# Side-chain preferences at an antibody interface with bacterial urease

Target, a bacterial urease sequence (possibly a single domain): MLALRSSCEHCNVPLSPESGEAMICSFECTFCITCVTELLKEVCPNCGGGFEKRPVRPKELLIKYPASTTVVHKPVAIVAHHKTIKA

Starting antibody Fv: VH: EVQLVQSGAEVKKPGASVKVSCKASGYTFTRFIMHWVRQAPGQGLEWIGGILPYGGSTYYRRKFQGRVTMTADTSTSTVYMELSSLRSEDTAVYYCARLLSPYYPGEDRGDYWGQGTLVTVSS VL: DVQVTQSPSSLSASVGDRVTITCRSSQSITSGSGNNRLSWYLHKPGKAPQLLIYDASTRASGVPDRFSGSGSGTDFTLTISSLQPEDFATYYCLQDRIDPDTFGQGTKVEIK

The predicted pose of the binder on its target:
Amino acid sequence: MLALRSSCEHCNVPLSPESGEAMICSFECTFCITCVTELLKEVCPNCGGGFEKRPVRPKELLIKYPASTTVVHKPVAIVAHHKTIKA
Amino acid sequence: EVQLVQSGAEVKKPGASVKVSCKASGYTFTRFIMHWVRQAPGQGLEWIGGILPYGGSTYYRRKFQGRVTMTADTSTSTVYMELSSLRSEDTAVYYCARLLSPYYPGEDRGDYWGQGTLVTVSS
Amino acid sequence: DVQVTQSPSSLSASVGDRVTITCRSSQSITSGSGNNRLSWYLHKPGKAPQLLIYDASTRASGVPDRFSGSGSGTDFTLTISSLQPEDFATYYCLQDRIDPDTFGQGTKVEIK
């Protein structure tokens, strides 16, 4: 089950369960679309894989299956990250 | 309507600093990178760097690293670019811009530029 | 740093002419998602640059269909099918795949 993390791992902007701006990698590392596209250049800093838009959980199901309350804020060293990226 | 409004023209002496402002309106200021681009007389466009206003993450072209500082004031929706140790070759029109990204949906996909700020460095 | 080279540096043309401008990157600028991270801008003195094409081939909103873009990887082309009086300007490509974001050196399109 997707955890639905509450914020961008890099910039810490809130990413509510209904947000259309949350992106996840295959290990569910969660970033906002701006960080993914502009700063991370579509490469996950933790696994090196790609990103997809996080699906929205229907509002009525959030009562029984709530989003994660765990905050993950691990700002990326952008210049170092860019050096690891291959075309 | 998205608008980016920059501060007025500046005349500076070599070795001074300049701080150009860019006030944004008409969109969610904190969610988009603000870029700075300049054009010296007779030259092409040159990207300087960008800032994400939420959290203040910056990245700069290497040649400006150490001389440029970008900051954001979310309470006024304003980005600042400060360039220090000015030289005559820093004479240029400086633009702030919210550049288009293909991941942005609909109306957020726009490309918006400030009117430009002329900075003249002369002795 | 990635090299972004436009050809030609300048050209002279008449209204109604077909104009082709090329942009070459020293490294592939295709993203992991397959997006070609290349844009084309029109720039006139005293005005802000105007976006024409993004993703190599997608026209920006309000841009006339005489402007078209093509290419992938390292080689890209802007075509103006029938040049109009308002099209005399300097054109720039921009890549934003590889740090730093890089403009081409520009192509000046002048009236013959």

In the starting model, the heavy chain covered the target's His10 to Pro14 loop, Glu21, and a helix bearing Thr34, Thr37, Glu38 and Leu39. The light chain met the following loop at Lys41 and Glu42, and reached His82 on another helix.

All structures and binding effects were computed, not measured. Antibody residues are labelled heavy or light, and numbering is sequential along each chain rather than by an antibody scheme.

## Contacts with target Glu21, Lys41 and Glu42

The first candidate changed heavy arginine 31 to tyrosine in CDR-H1, where the arginine formed a salt bridge with target Glu21 and a backbone hydrogen bond to Thr34. The mutation was predicted to weaken binding and was set aside. No reliable pose emerged, so loss of the charge pairing was only a plausible explanation.

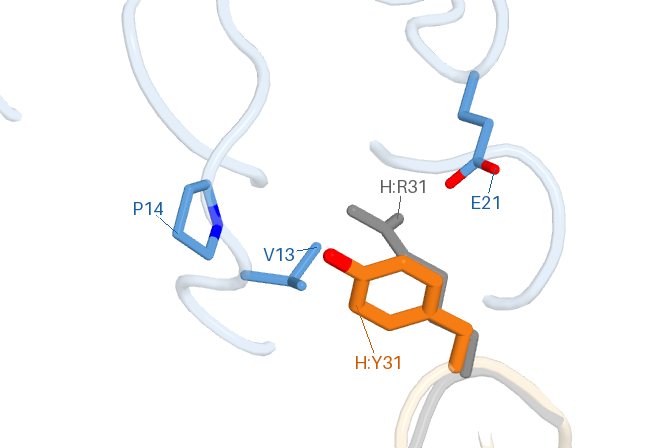
Heavy arginine 31 (gray) to tyrosine (orange), with target Val13, Pro14 and Glu21 in blue. Throughout, dashed lines are the polar contacts of just the one model drawn; the text follows the consensus of the predictions, so the two can differ.

Light glycine 32 to isoleucine altered a CDR-L1 residue that only grazed target Glu42. According to the model, it increased binding, and it was carried forward. The isoleucine brushed target Glu42 and Val43. It may have offered some nonpolar surface or stiffened the loop, but such faint contacts did not explain the gain.

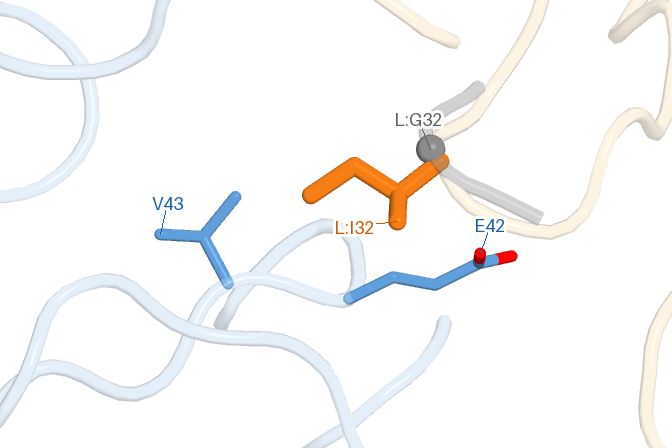
Light glycine 32 to isoleucine, with target Glu42 and Val43.

Heavy arginine 31 to glutamate reversed the charge of the residue paired with target Glu21. Binding was expected to be far weaker than for the best design so far, and arginine stayed. The complex could not be placed with confidence, although repulsion between the new carboxylate and Glu21 would fit a larger penalty than that of neutral tyrosine.

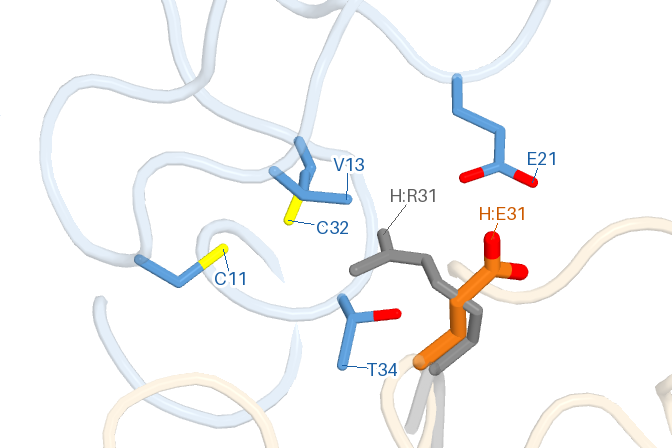
Heavy arginine 31 to glutamate, laid onto the earlier design's pose, with target Cys11, Val13, Glu21, Cys32 and Thr34.

In CDR-L3, light arginine 97 to tyrosine replaced a residue hydrogen-bonded to the backbone of target Lys41. This candidate was predicted to bind better and became the best design so far. The tyrosine lay against Lys41, probably a more suitable neighbour for lysine than another positive charge. Elsewhere, heavy Tyr59 met target His82, light Ile32 settled against target Val43, and light Arg37 hydrogen-bonded to the backbone of target Thr37.

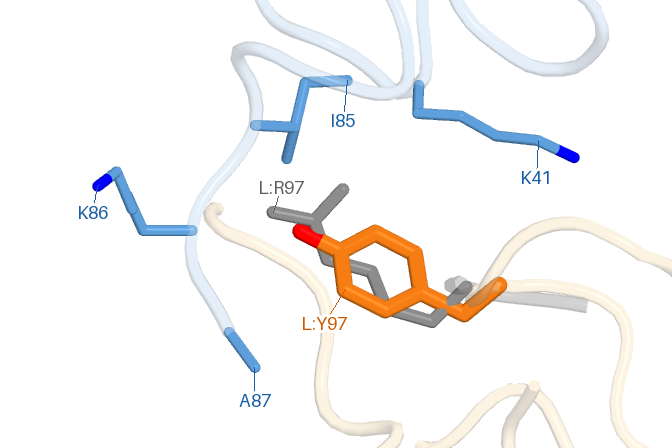
Light arginine 97 to tyrosine, with target Lys41, Ile85, Lys86 and Ala87.

Light serine 31 to histidine changed a CDR-L1 residue hydrogen-bonded to target Glu42. Once it was introduced, the modelled interaction weakened greatly, so serine was retained. There was no dependable pose to inspect, but the ring may have been too bulky for a position suited to a small hydroxyl.

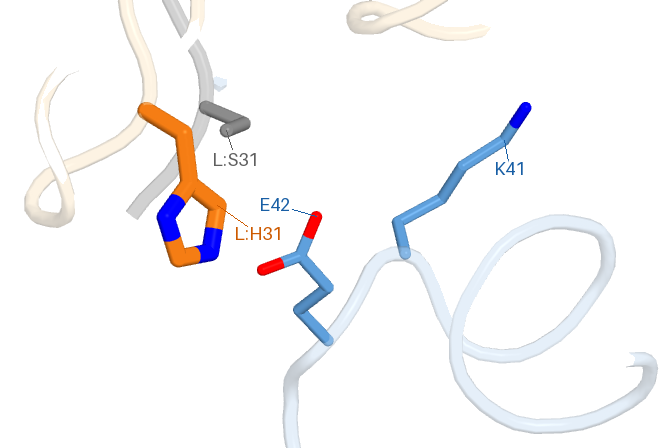
Light serine 31 to histidine, with target Lys41 and Glu42.

## Contacts with target His82 and Thr34

Light aspartate 99 to glycine removed a CDR-L3 side chain that rested against target His82. Predicted binding improved, and the mutation was kept. The glycine made a backbone hydrogen bond to His82, perhaps because the loop could now bend more freely. Light Ile98 gained packing with target Ile85, heavy Tyr54 with target Pro14, and heavy Tyr59 with target Val79 in place of Leu39. Light Ser31 lost its hydrogen bond to target Glu42, suggesting that this bond was dispensable.

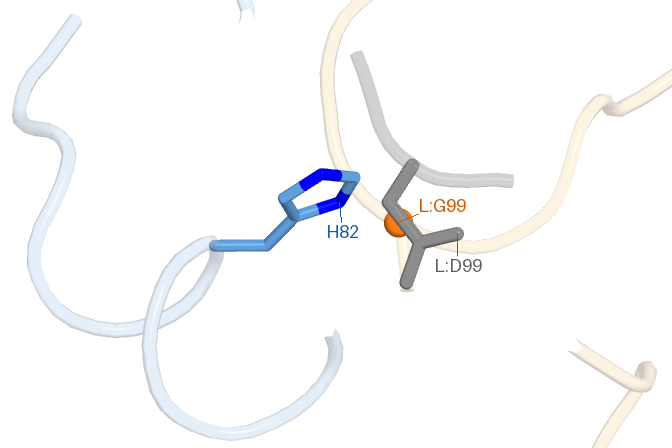
Light aspartate 99 to glycine, with target His82.

Heavy arginine 31 to proline replaced the residue linked to target Glu21 by its side chain and to Thr34 by its backbone. The mutation was predicted to make binding much weaker and was dropped. The pose was uncertain. Like tyrosine and glutamate, proline lacks the positive charge, and its constrained backbone may also have distorted the loop.

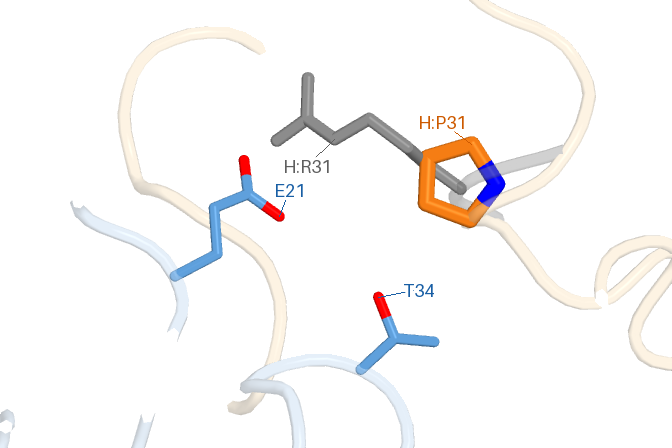
Heavy arginine 31 to proline, laid onto the earlier design's pose, with target Glu21 and Thr34.

Light isoleucine 98 to asparagine put a polar group where CDR-L3 touched target Ile85. In the model this decreased binding, and isoleucine stayed. The asparagine instead lay against target His82 and hydrogen-bonded to its backbone, while heavy Tyr59 left target Val79 and His82 for Leu39. The new bond apparently did not repay the lost nonpolar packing.

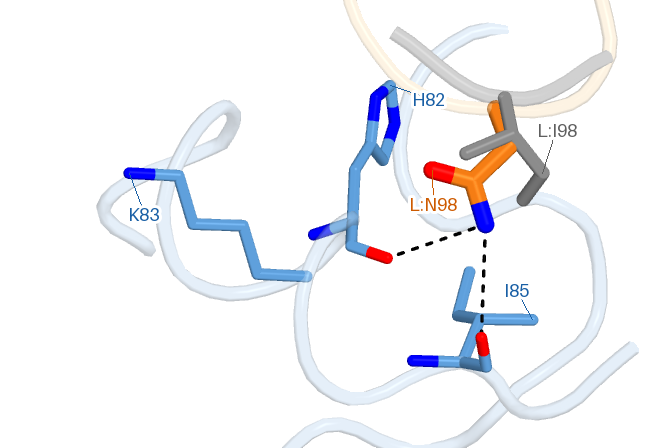
Light isoleucine 98 to asparagine, with target His82, Lys83 and Ile85.

## The heavy-chain loops and the target's Glu38 helix

Heavy tyrosine 103 to serine shortened a CDR-H3 residue that contacted target Thr37 and Glu42 and hydrogen-bonded to the latter. Expected binding was on par with the best design so far, which remained unchanged. The serine still touched Thr37 and now hydrogen-bonded to it, possibly offsetting the lost Glu42 contact.

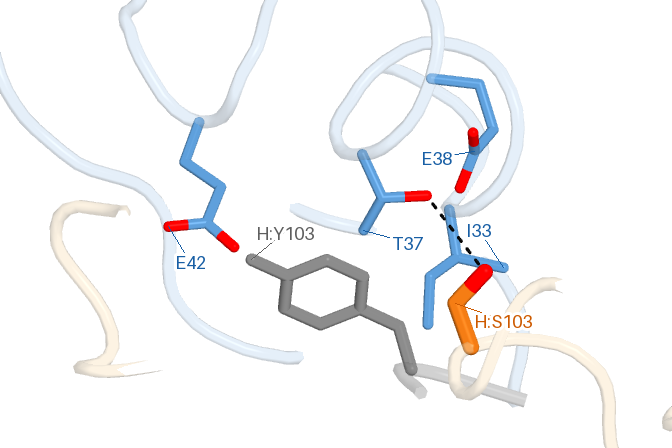
Heavy tyrosine 103 to serine, with target Ile33, Thr37, Glu38 and Glu42.

Heavy tyrosine 104 to tryptophan enlarged the next residue, which by then only skimmed target Thr34 and Glu38. The candidate was predicted to bind about as well as the best design so far and was not adopted. The larger ring rested on target Ile33 and Thr34, but this added contact brought no evident benefit.

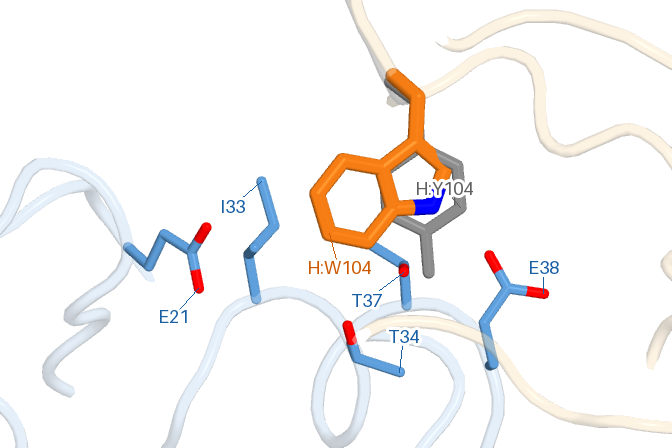
Heavy tyrosine 104 to tryptophan, with target Glu21, Ile33, Thr34, Thr37 and Glu38.

Heavy threonine 58 to alanine changed a CDR-H2 residue with no persistent target contact. Computed binding stayed about the same, and threonine was retained. Alanine made no lasting contact either, consistent with a position outside the binding surface.

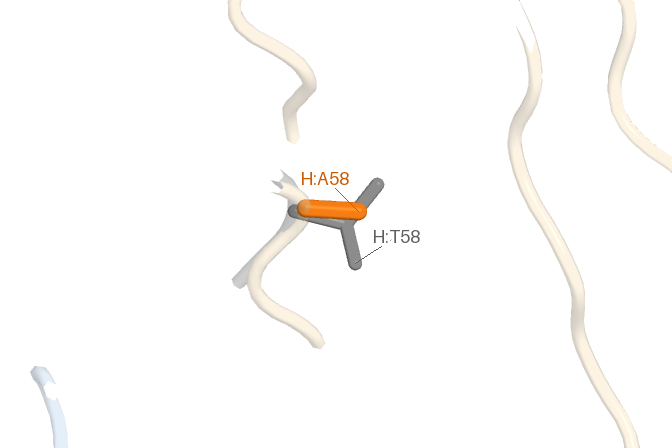
Heavy threonine 58 to alanine, with no target residue close enough to be drawn.

Heavy isoleucine 33 to asparagine altered a CDR-H1 side chain seated against target Glu38 and Leu39. Predicted binding deteriorated sharply, and the mutation was discarded. No trustworthy pose was obtained, but a polar amide would probably be a poor partner for leucine and the aliphatic stem of glutamate.

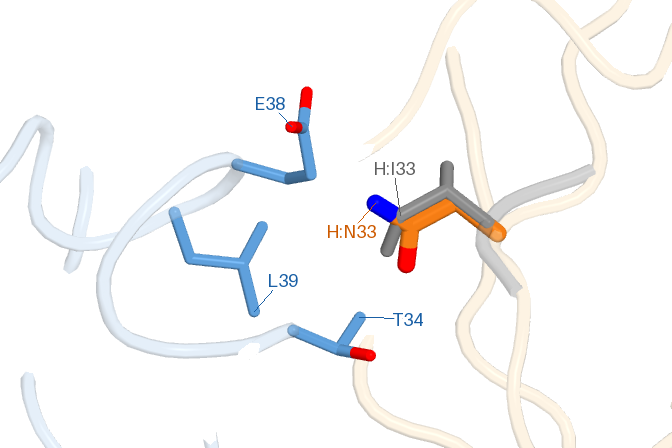
Heavy isoleucine 33 to asparagine, laid onto the earlier design's pose, with target Thr34, Glu38 and Leu39.

Heavy isoleucine 33 to tyrosine placed a ring at the same contact with target Glu38 and Leu39. It was predicted to weaken binding, less severely than asparagine, and isoleucine stayed. The tyrosine kept both contacts, but its surroundings shifted. Heavy His35 replaced heavy Ser101 in hydrogen-bonding to target Glu38, and heavy Arg31 and Tyr104 gained packing with target Glu21 and Ile33, respectively. Heavy Tyr54 left target Pro14, and light Ser33 lost its backbone hydrogen bond to target Glu42. Together, the two mutations suggested a preference for a compact nonpolar side chain.

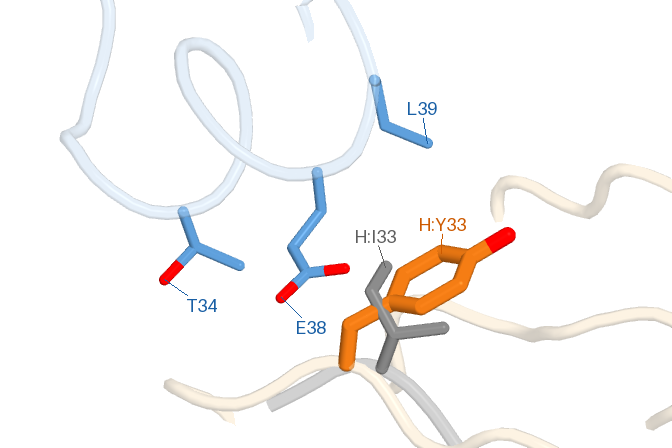
Heavy isoleucine 33 to tyrosine, with target Thr34, Glu38 and Leu39.

## The light-chain loops near target Ile85 and Glu42

Light isoleucine 98 to serine shrank the side chain touching target Ile85. According to the model, binding decreased, and the mutation was not kept. The serine held no stable contact, light Gly99 lost its bond to target His82, and heavy Tyr54 left target Pro14. Heavy Tyr59 exchanged target Val79 for Leu39, while light Ser31 regained its bond to target Glu42. As with asparagine, losing nonpolar contact with Ile85 seemed to loosen the hold on the nearby helix.

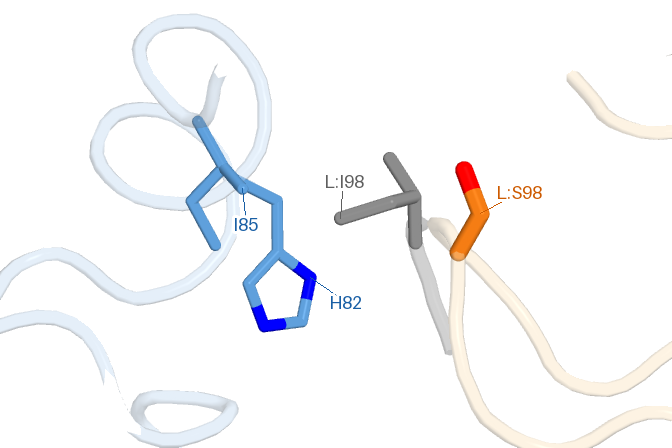
Light isoleucine 98 to serine, with target His82 and Ile85.

Light asparagine 35 to tyrosine replaced a CDR-L1 residue in marginal contact with target Glu42. Binding was expected to be stronger than for the best design so far, and the mutation was kept. The tyrosine itself had no consistent target contact. However, light Ser31 recovered its hydrogen bond to target Glu42, light Ile32 settled against that glutamate, and light Asp96 no longer sat near the like charge of target Glu38. Heavy Tyr54 lost contact with target Pro14. The benefit was probably indirect, through repositioning of the light-chain loops.

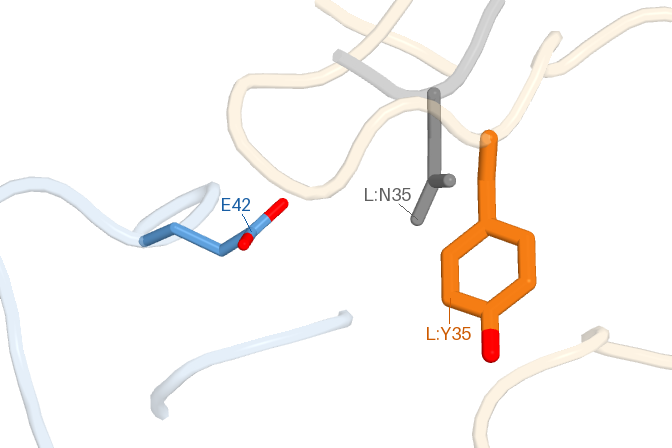
Light asparagine 35 to tyrosine, with target Glu42.

## The whole interface

The best design overall combined four light-chain mutations: glycine 32 to isoleucine, asparagine 35 to tyrosine, arginine 97 to tyrosine and aspartate 99 to glycine. It was predicted to bind far better than the start, with a confidently modelled interface.

Final sequence: VH: EVQLVQSGAEVKKPGASVKVSCKASGYTFTRFIMHWVRQAPGQGLEWIGGILPYGGSTYYRRKFQGRVTMTADTSTSTVYMELSSLRSEDTAVYYCARLLSPYYPGEDRGDYWGQGTLVTVSS VL: DVQVTQSPSSLSASVGDRVTITCRSSQSITSISGYNRLSWYLHKPGKAPQLLIYDASTRASGVPDRFSGSGSGTDFTLTISSLQPEDFATYYCLQDYIGPDTFGQGTKVEIK

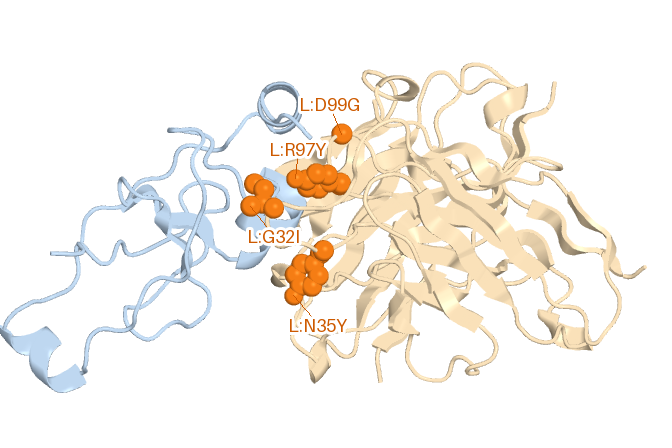
The final complex, with the target in pale blue, the antibody in pale orange and side chains that differ from the start as orange spheres.

In this model, heavy Leu52, Tyr54 and Ser57 covered target His10 to Val13. Heavy Arg31, Ile33 and CDR-H3 held the helix around target Glu38, which formed a salt bridge with light Arg37. Light residues 31 to 33 engaged target Glu42, light Asp96 and Tyr97 held target Lys41, and light Ile98 and Gly99 joined heavy Tyr59 around target His82.

On the light chain, the predictions favored an aromatic ring at 97 against target Lys41, a nonpolar side chain at 98 against target Ile85, and glycine at 99, together with a small serine at 31, isoleucine at 32 and tyrosine at 35. On the heavy chain, they favored compact, nonpolar isoleucine at 33 and arginine at 31, although the final model retained only that arginine's backbone hydrogen bond. Heavy 58, 103 and 104 each tolerated the one substitution tried. The predictions argued against tyrosine, glutamate or proline at heavy 31, a polar or bulky residue at heavy 33, histidine at light 31, and small polar residues at light 98.